Designing a minibinder against a Sporolactobacillus inulinus glycosyl transferase

The target is a group 2 family glycosyl transferase from Sporolactobacillus inulinus, possibly a single domain of it: MLNKISEFDEKYFNIYLSFLERTLVLSEFDVFEELLDIKKSFNVDINIKIGHLLYHYQFADLAVQFYQQAGNKHFDEQAYLNIIKEFKKQNMSREAFNFALEALNKGFTHFTLVEEVVEFTGETKDKAIQQQKYEIFKFVLNLFPDSSELQNLIIKAS

The starting design is a 91-residue minibinder with three helices: MSKKEDEILEALFKRAAELLNAMNALDAEEFEVSRTMTNRKKRKARIAELKAEDGKYMVQYQPVARQIIARTGLNGIAIFNKFKYYARKAQ

Backbone model:
Amino acid sequence: MLNKISEFDEKYFNIYLSFLERTLVLSEFDVFEELLDIKKSFNVDINIKIGHLLYHYQFADLAVQFYQQAGNKHFDEQAYLNIIKEFKKQNMSREAFNFALEALNKGFTHFTLVEEVVEFTGETKDKAIQQQKYEIFKFVLNLFPDSSELQNLIIKAS
Amino acid sequence: MSKKEDEILEALFKRAAELLNAMNALDAEEFEVSRTMTNRKKRKARIAELKAEDGKYMVQYQPVARQIIARTGLNGIAIFNKFKYYARKAQ
């Protein structure tokens, strides 16, 4: 057997990833190379999953590189949240805002995405965004129409 | 591998999968709470409850994971294959 995985099975691969995350696998290089071998052998795009594992082990910069290799069309909601958190840590607030908007436009609704959009819209000096401020706030209010927390955020950002 | 050793590994991998699935379900619930619950105080309190429950599973999981590593070594492909093998053996 050229490798010991005769077929890719996402269910058991996800259990394996959970084992890695929960067990603090000590042989990082071997595990990483095995994941790359799986990617190559089965021609599967697991860059997002590799990014999540790297982020778990606090290799945030490398995790973002793997998300970027996968491409935006493959981002899940967690990838957006991890990228946004890293951009904010690096004081890249405009990039965080852009990614939060992109995630919302894909239909992701994690409240952190809404918070990022509202907070940056209120703080920015960008004339184009300020001209659209009312429309941006209306958009996010429609996502959470009964949220007093969102209403308070918008009042603060106004 | 002896029949007795195979039975020990089967029990270890089945138990690990059970505990990992339970903790993954708690992780999924925590994410859904973070995604949908807009009240920060209630959200924080609910997430703390989920993290406490996860900790109870983690206490049970750690010795199982250590025995798996002790018996199979730190070989990720082998561990992945054994999760698959023992789950299918139980079908």

The site has two parts. The binder's third helix covers an aromatic patch formed by the target's Tyr12, Phe13, Tyr16 and Phe19, while its first two helices surround nearby Arg22. The end of the first helix and the stretch after it reach a second patch, around the target's His110, Phe111 and Glu115. Every structure and outcome here is computed, with nothing measured in the lab. Each candidate is made from the best design so far, called the parent, and compared with it.

The first candidate has lysine in place of Tyr61 and tryptophan in place of Lys84. Tyr61, on the second helix, lies against target Arg22 and hydrogen bonds to Thr23. Lys84, on the third, touches target Tyr12 and bonds to the backbone of Glu7. The predicted effect on binding is strongly unfavorable. The model cannot place this binder reliably, so charge repulsion near Arg22 and crowding near Tyr12 are only possible explanations.

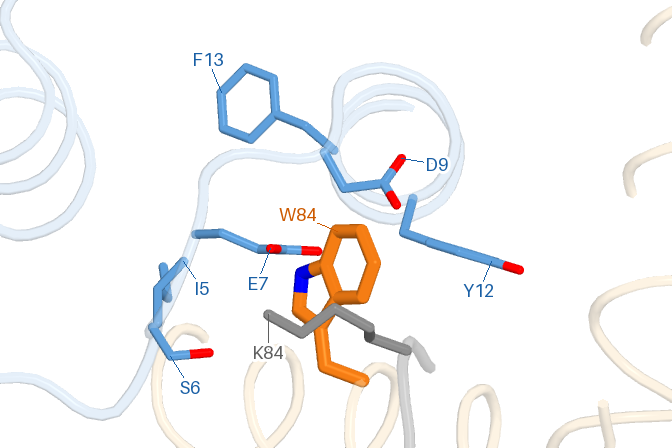
Tryptophan in place of Lys84, overlaid on the parent's pose near target Glu7 and Tyr12, with the old side chain gray, the new one orange and target residues blue. These views use one predicted model apiece and draw its polar contacts as dashes; the text follows the consensus of the predictions, so the two can differ.

Next, serine in place of Tyr61 removes the ring beside target Arg22, and arginine in place of Asn75 changes a loop residue that grazes target Glu34. This variant is a weaker predicted binder than the parent. Ser61 hydrogen bonds to Arg22 and Arg75 pairs with Glu34, but the binder's Asp27 loses its salt bridge to Arg22. The new polar contacts may not repay the lost packing.

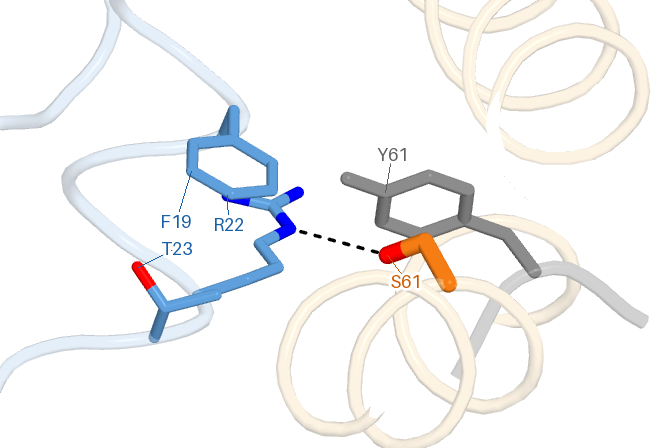
Serine in place of Tyr61, with target Phe19, Arg22 and Thr23.

Another candidate alters the first helix, with aspartate in place of Asn24, which hydrogen bonds to target Ser18, and tyrosine in place of Ser34, which touches target His110. After these mutations, the predicted affinity is higher, and this design becomes the parent. Asp24 keeps its bond. Tyr34 rests on His110 and takes over a backbone hydrogen bond to target Phe111 from the binder's Arg35. A ring may cover the histidine better, though either mutation could be responsible.

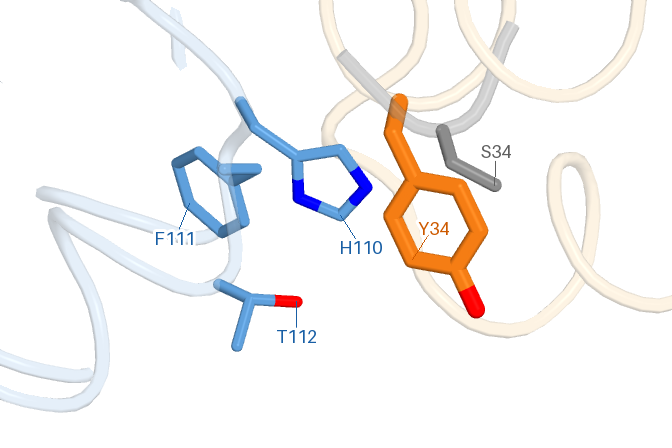
Tyrosine in place of Ser34, with target His110, Phe111 and Thr112.

Asparagine in place of Ala65 changes a second-helix residue that only brushes target Thr23 and Leu26. It is predicted to be very unfavorable for binding. Asn65 makes only faint contact with target Phe19 and Thr23, while the binder's distant Phe31 and Arg35 let go of target Glu77. A larger, polar group may fit poorly here and disturb how the helices sit.

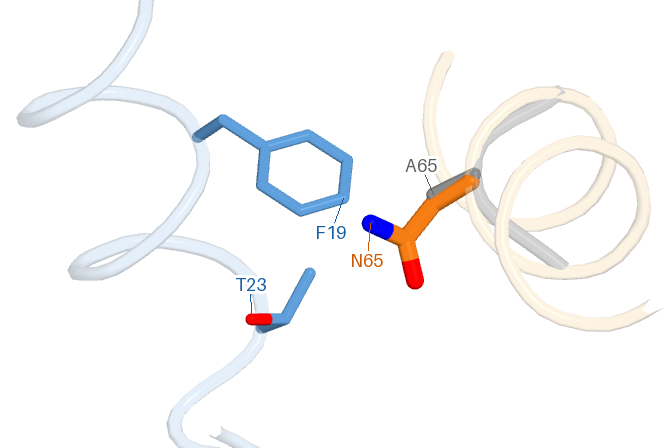
Asparagine in place of Ala65 near target Phe19 and Thr23, with the parent overlaid on the new pose.

Tyrosine in place of Leu20 comes with methionine in place of Lys84. The leucine nestles among target Ser18, Phe19 and Arg22, and the lysine lies on target Tyr12. The computed effect on binding is heavily unfavorable. No trustworthy pose emerges, so there are no contacts to show which mutation is responsible.

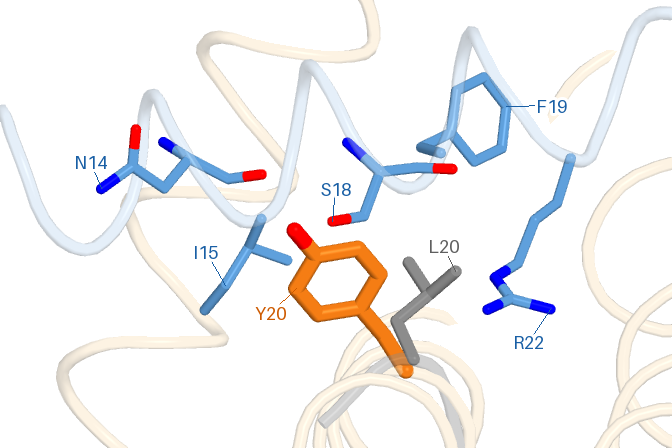
Tyrosine in place of Leu20, overlaid on the parent's pose near target Ser18, Phe19 and Arg22.

The next candidate has leucine in place of Asn39, a loop residue at the edge of target Glu149, and leucine in place of Ile68, which sits against target Phe19. Set against the parent, it is predicted to bind much more weakly. Leu39 finds no lasting partner, Leu68 hardly reaches Phe19, and the binder's Thr38 loses target Ser147. Both patches seem to loosen, perhaps because one mutation disturbs the loop and the other changes the shape presented to the ring.

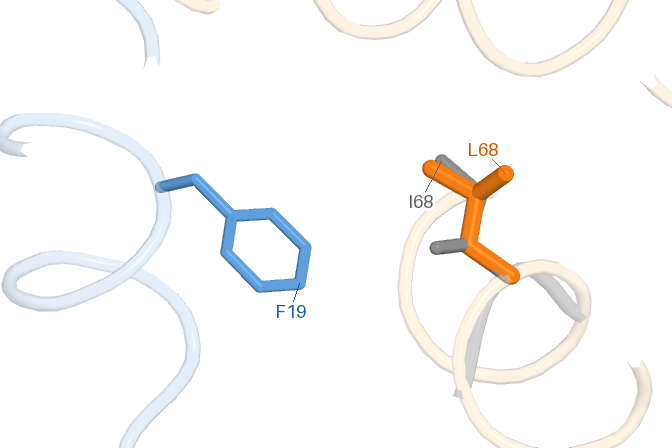
Leucine in place of Ile68 beside target Phe19, with the parent overlaid on the new pose.

One candidate combines proline in place of Leu20, aspartate in place of Asn21 and glycine in place of Leu74. Leu20 contacts target Ser18, Phe19 and Arg22, while the other two skim target Ile15 and Phe29 respectively. The predicted affinity stays about the same, and the parent is kept. Pro20 touches only Ser18, and Asp21 and Gly74 make no stable contact. The binder's Asp24 now pairs with Arg22 as Asp54 lets go, and its Tyr61 reaches Phe19, which may offset the losses.

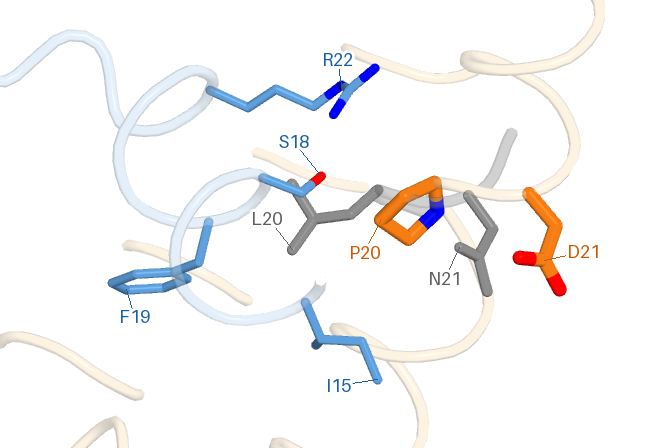
Proline in place of Leu20 and aspartate in place of Asn21, with target Ile15, Ser18, Phe19 and Arg22.

Asparagine in place of Tyr34 replaces the residue that lies on target His110 and bonds to the Phe111 backbone. The mutation is unfavorable for predicted binding. Asn34 still touches His110, but the backbone bond is gone. Since nothing else is mutated, this suggests that a ring seats this end of the helix better than a small polar side chain.

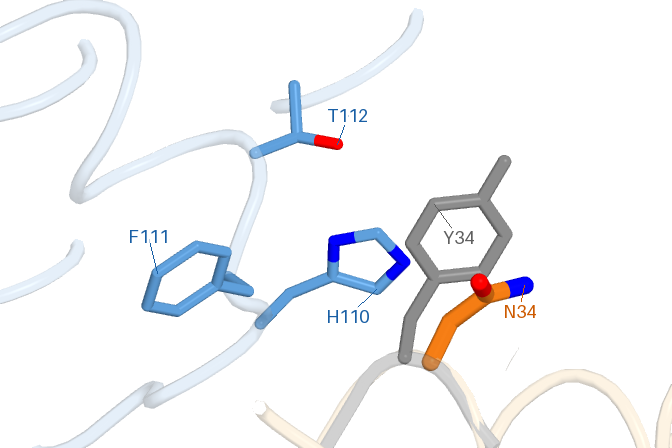
Asparagine in place of Tyr34, with target His110, Phe111 and Thr112.

The following candidate has phenylalanine in place of Tyr34, leucine in place of Ile69 and phenylalanine in place of Leu74. In the parent, these meet target His110 and Phe111, touch Thr23 and graze Phe29, respectively. The predicted effect is favorable, and all three are carried forward. Phe34 keeps the tyrosine's contacts, Leu69 adds Phe19, and Phe74 settles against Phe29. Fuller hydrophobic packing is a plausible reason, though the individual contributions are unresolved.

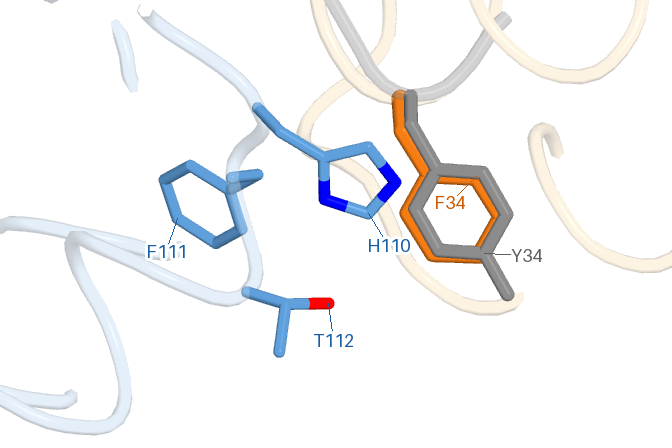
Phenylalanine in place of Tyr34, with target His110, Phe111 and Thr112.

Isoleucine in place of Ala78 changes a third-helix residue that has no regular contact with the target. The variant is a far weaker predicted binder than its parent. Ile78 makes no stable contact either, yet the binder shifts, and its Phe31 and Phe34 leave target His110. The effect is probably indirect, with the branched side chain perhaps upsetting the binder's own packing.

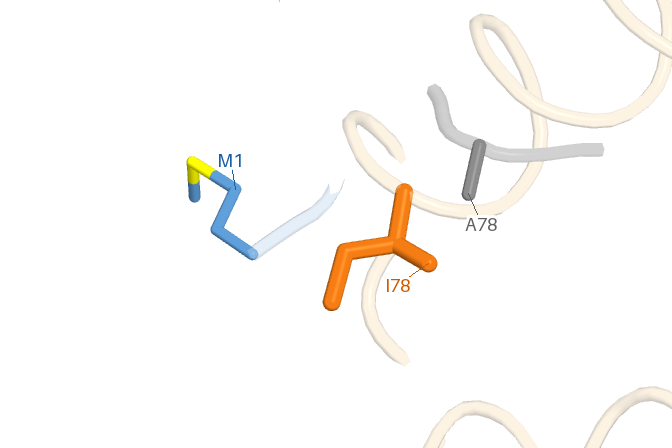
Isoleucine in place of Ala78, with target Met1.

On the second helix, glutamine in place of Arg43 accompanies phenylalanine in place of Tyr61. Arg43 forms a salt bridge with target Glu115, and Tyr61 contacts target Arg22 and hydrogen bonds to Thr23. After the pair, the predicted affinity is much lower. Gln43 loses touch with the target, and Phe61 lies against Phe19, Arg22 and Thr23 without the bond. Losing the charge, the hydroxyl or both probably explains the drop.

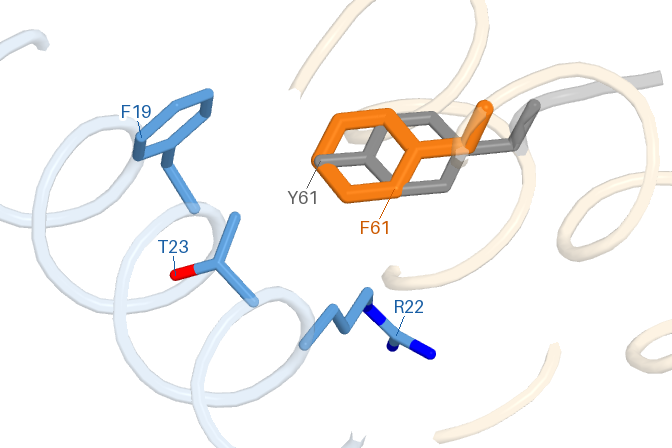
Phenylalanine in place of Tyr61, with target Phe19, Arg22 and Thr23.

Another candidate has tyrosine in place of the binder's Phe13, glutamate in place of Phe34 and arginine in place of Phe80. The first has no settled contact, the second meets target His110 and Phe111, and the third sits among target Ile5, Tyr12, Phe13 and Tyr16. The combination is predicted to be strongly unfavorable. Tyr13 stays clear of the target, and Glu34 on the binder loses the backbone bond. Arg80 pairs with the target's Glu34 but gives up Ile5 and Phe13. Charges are probably poor substitutes for rings on these surfaces.

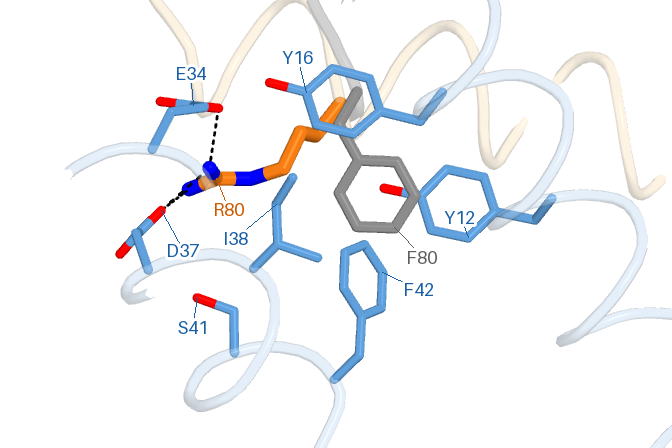
Arginine in place of Phe80, with target Tyr12, Tyr16 and Glu34.

Methionine in place of Ala87 changes a residue near the end of the third helix that touches target Tyr12. Its computed effect on binding is favorable, and the variant becomes the parent. Met87 stays on Tyr12, the binder's Arg88 joins it there, and Phe74 gains target Val25. The longer, flexible side chain probably covers more of the tyrosine ring.

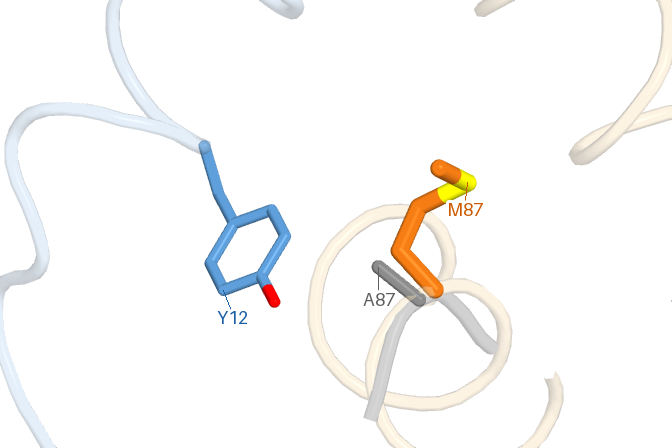
Methionine in place of Ala87, with target Tyr12.

Next come tyrosine in place of Phe34, histidine in place of Gly76 and arginine in place of Lys84. Phe34 meets target His110 and Phe111, the Gly76 backbone bonds to target Tyr16 and Glu34, and Lys84 contacts target Tyr12 and the Glu7 backbone. This variant is predicted to bind far more weakly than the parent. Tyr34 keeps its contacts, but Arg84 loses Glu7. His76 bonds to Tyr16 and presses on the target's Glu34 without bonding to it, while the binder's Phe74 leaves target Leu20 and Val25. A side chain at 76 may prevent the close approach that glycine allows.

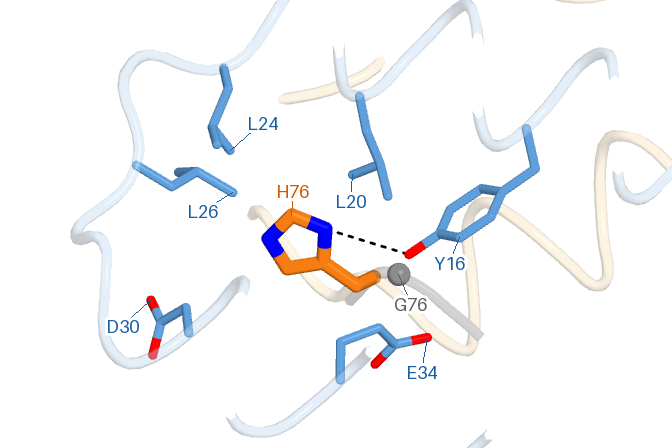
Histidine in place of Gly76, with target Tyr16, Leu20 and Glu34.

Asparagine in place of Ala65, which lightly touches target Phe19 and Thr23, is now paired with leucine in place of Phe80 at the aromatic patch. The predicted affinity is much lower. Asn65 bonds to Thr23 and touches target Leu26, while Leu80 keeps target Phe13 and Tyr16 but loses Ile5 and Tyr12. Leucine may underfill the patch, but Asn65 was already costly alone, so the leucine's share is unknown.

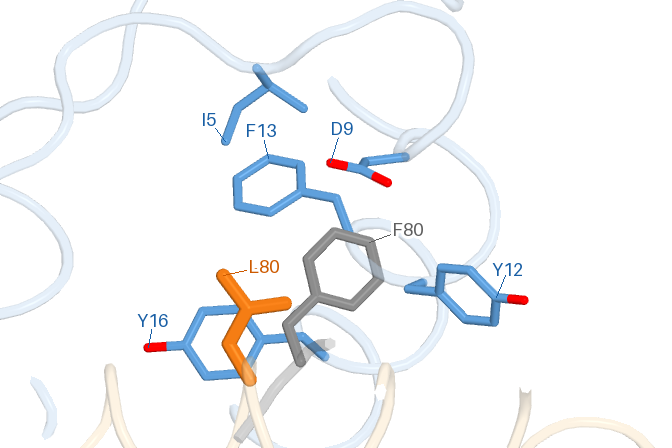
Leucine in place of Phe80, with target Ile5, Tyr12, Phe13 and Tyr16.

Tyrosine in place of Phe34, against target His110 and Phe111, also appears on its own. It is about neutral for predicted binding, and the parent stays. The contacts are unchanged, so the hydroxyl seems to matter little. This suggests that the earlier gain with Phe34 came from Leu69, Phe74 or both, and the loss with Tyr34 from His76, Arg84 or both.

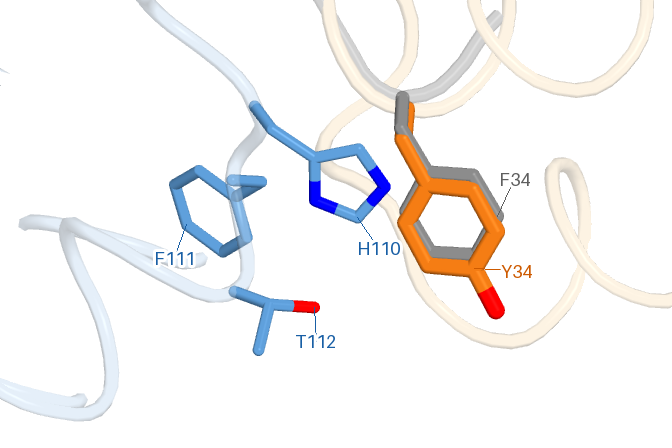
Tyrosine in place of Phe34, with target His110, Phe111 and Thr112.

The best design overall carries Asp24, Phe34, Leu69, Phe74 and Met87. Its interface is modelled with confidence, and it is predicted to bind far better than the start: MSKKEDEILEALFKRAAELLNAMDALDAEEFEVFRTMTNRKKRKARIAELKAEDGKYMVQYQPVARQILARTGFNGIAIFNKFKYYMRKAQ

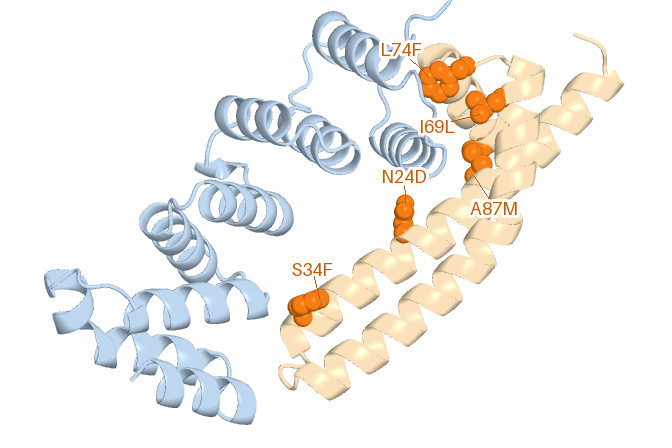
The final complex, with the target pale blue, the binder pale orange and the side chains that differ from the start as orange spheres.

The predictions favor hydrophobic cover on both patches. The clearest preferences are an aromatic residue at binder position 34, against target His110, and methionine over alanine at 87, against target Tyr12. The favored design also has Phe80 in the aromatic patch, Ile68 and Leu69 on target Phe19, and Phe74 near target Val25, although none of these was changed alone. Around them, it holds target Arg22 with Asp27, Asp54 and Tyr61, and the target's acidic Glu115 and Glu149 with Arg40 and Arg43. Lys84 is worth keeping, since every candidate that replaced it fared much worse, albeit with other mutations present.

The predictions favor keeping Ala65 and Ala78 small and, less certainly, keeping glycine at 76. They argue against trading interface rings for small polar or charged side chains, even when the exchange offers a new hydrogen bond or salt bridge.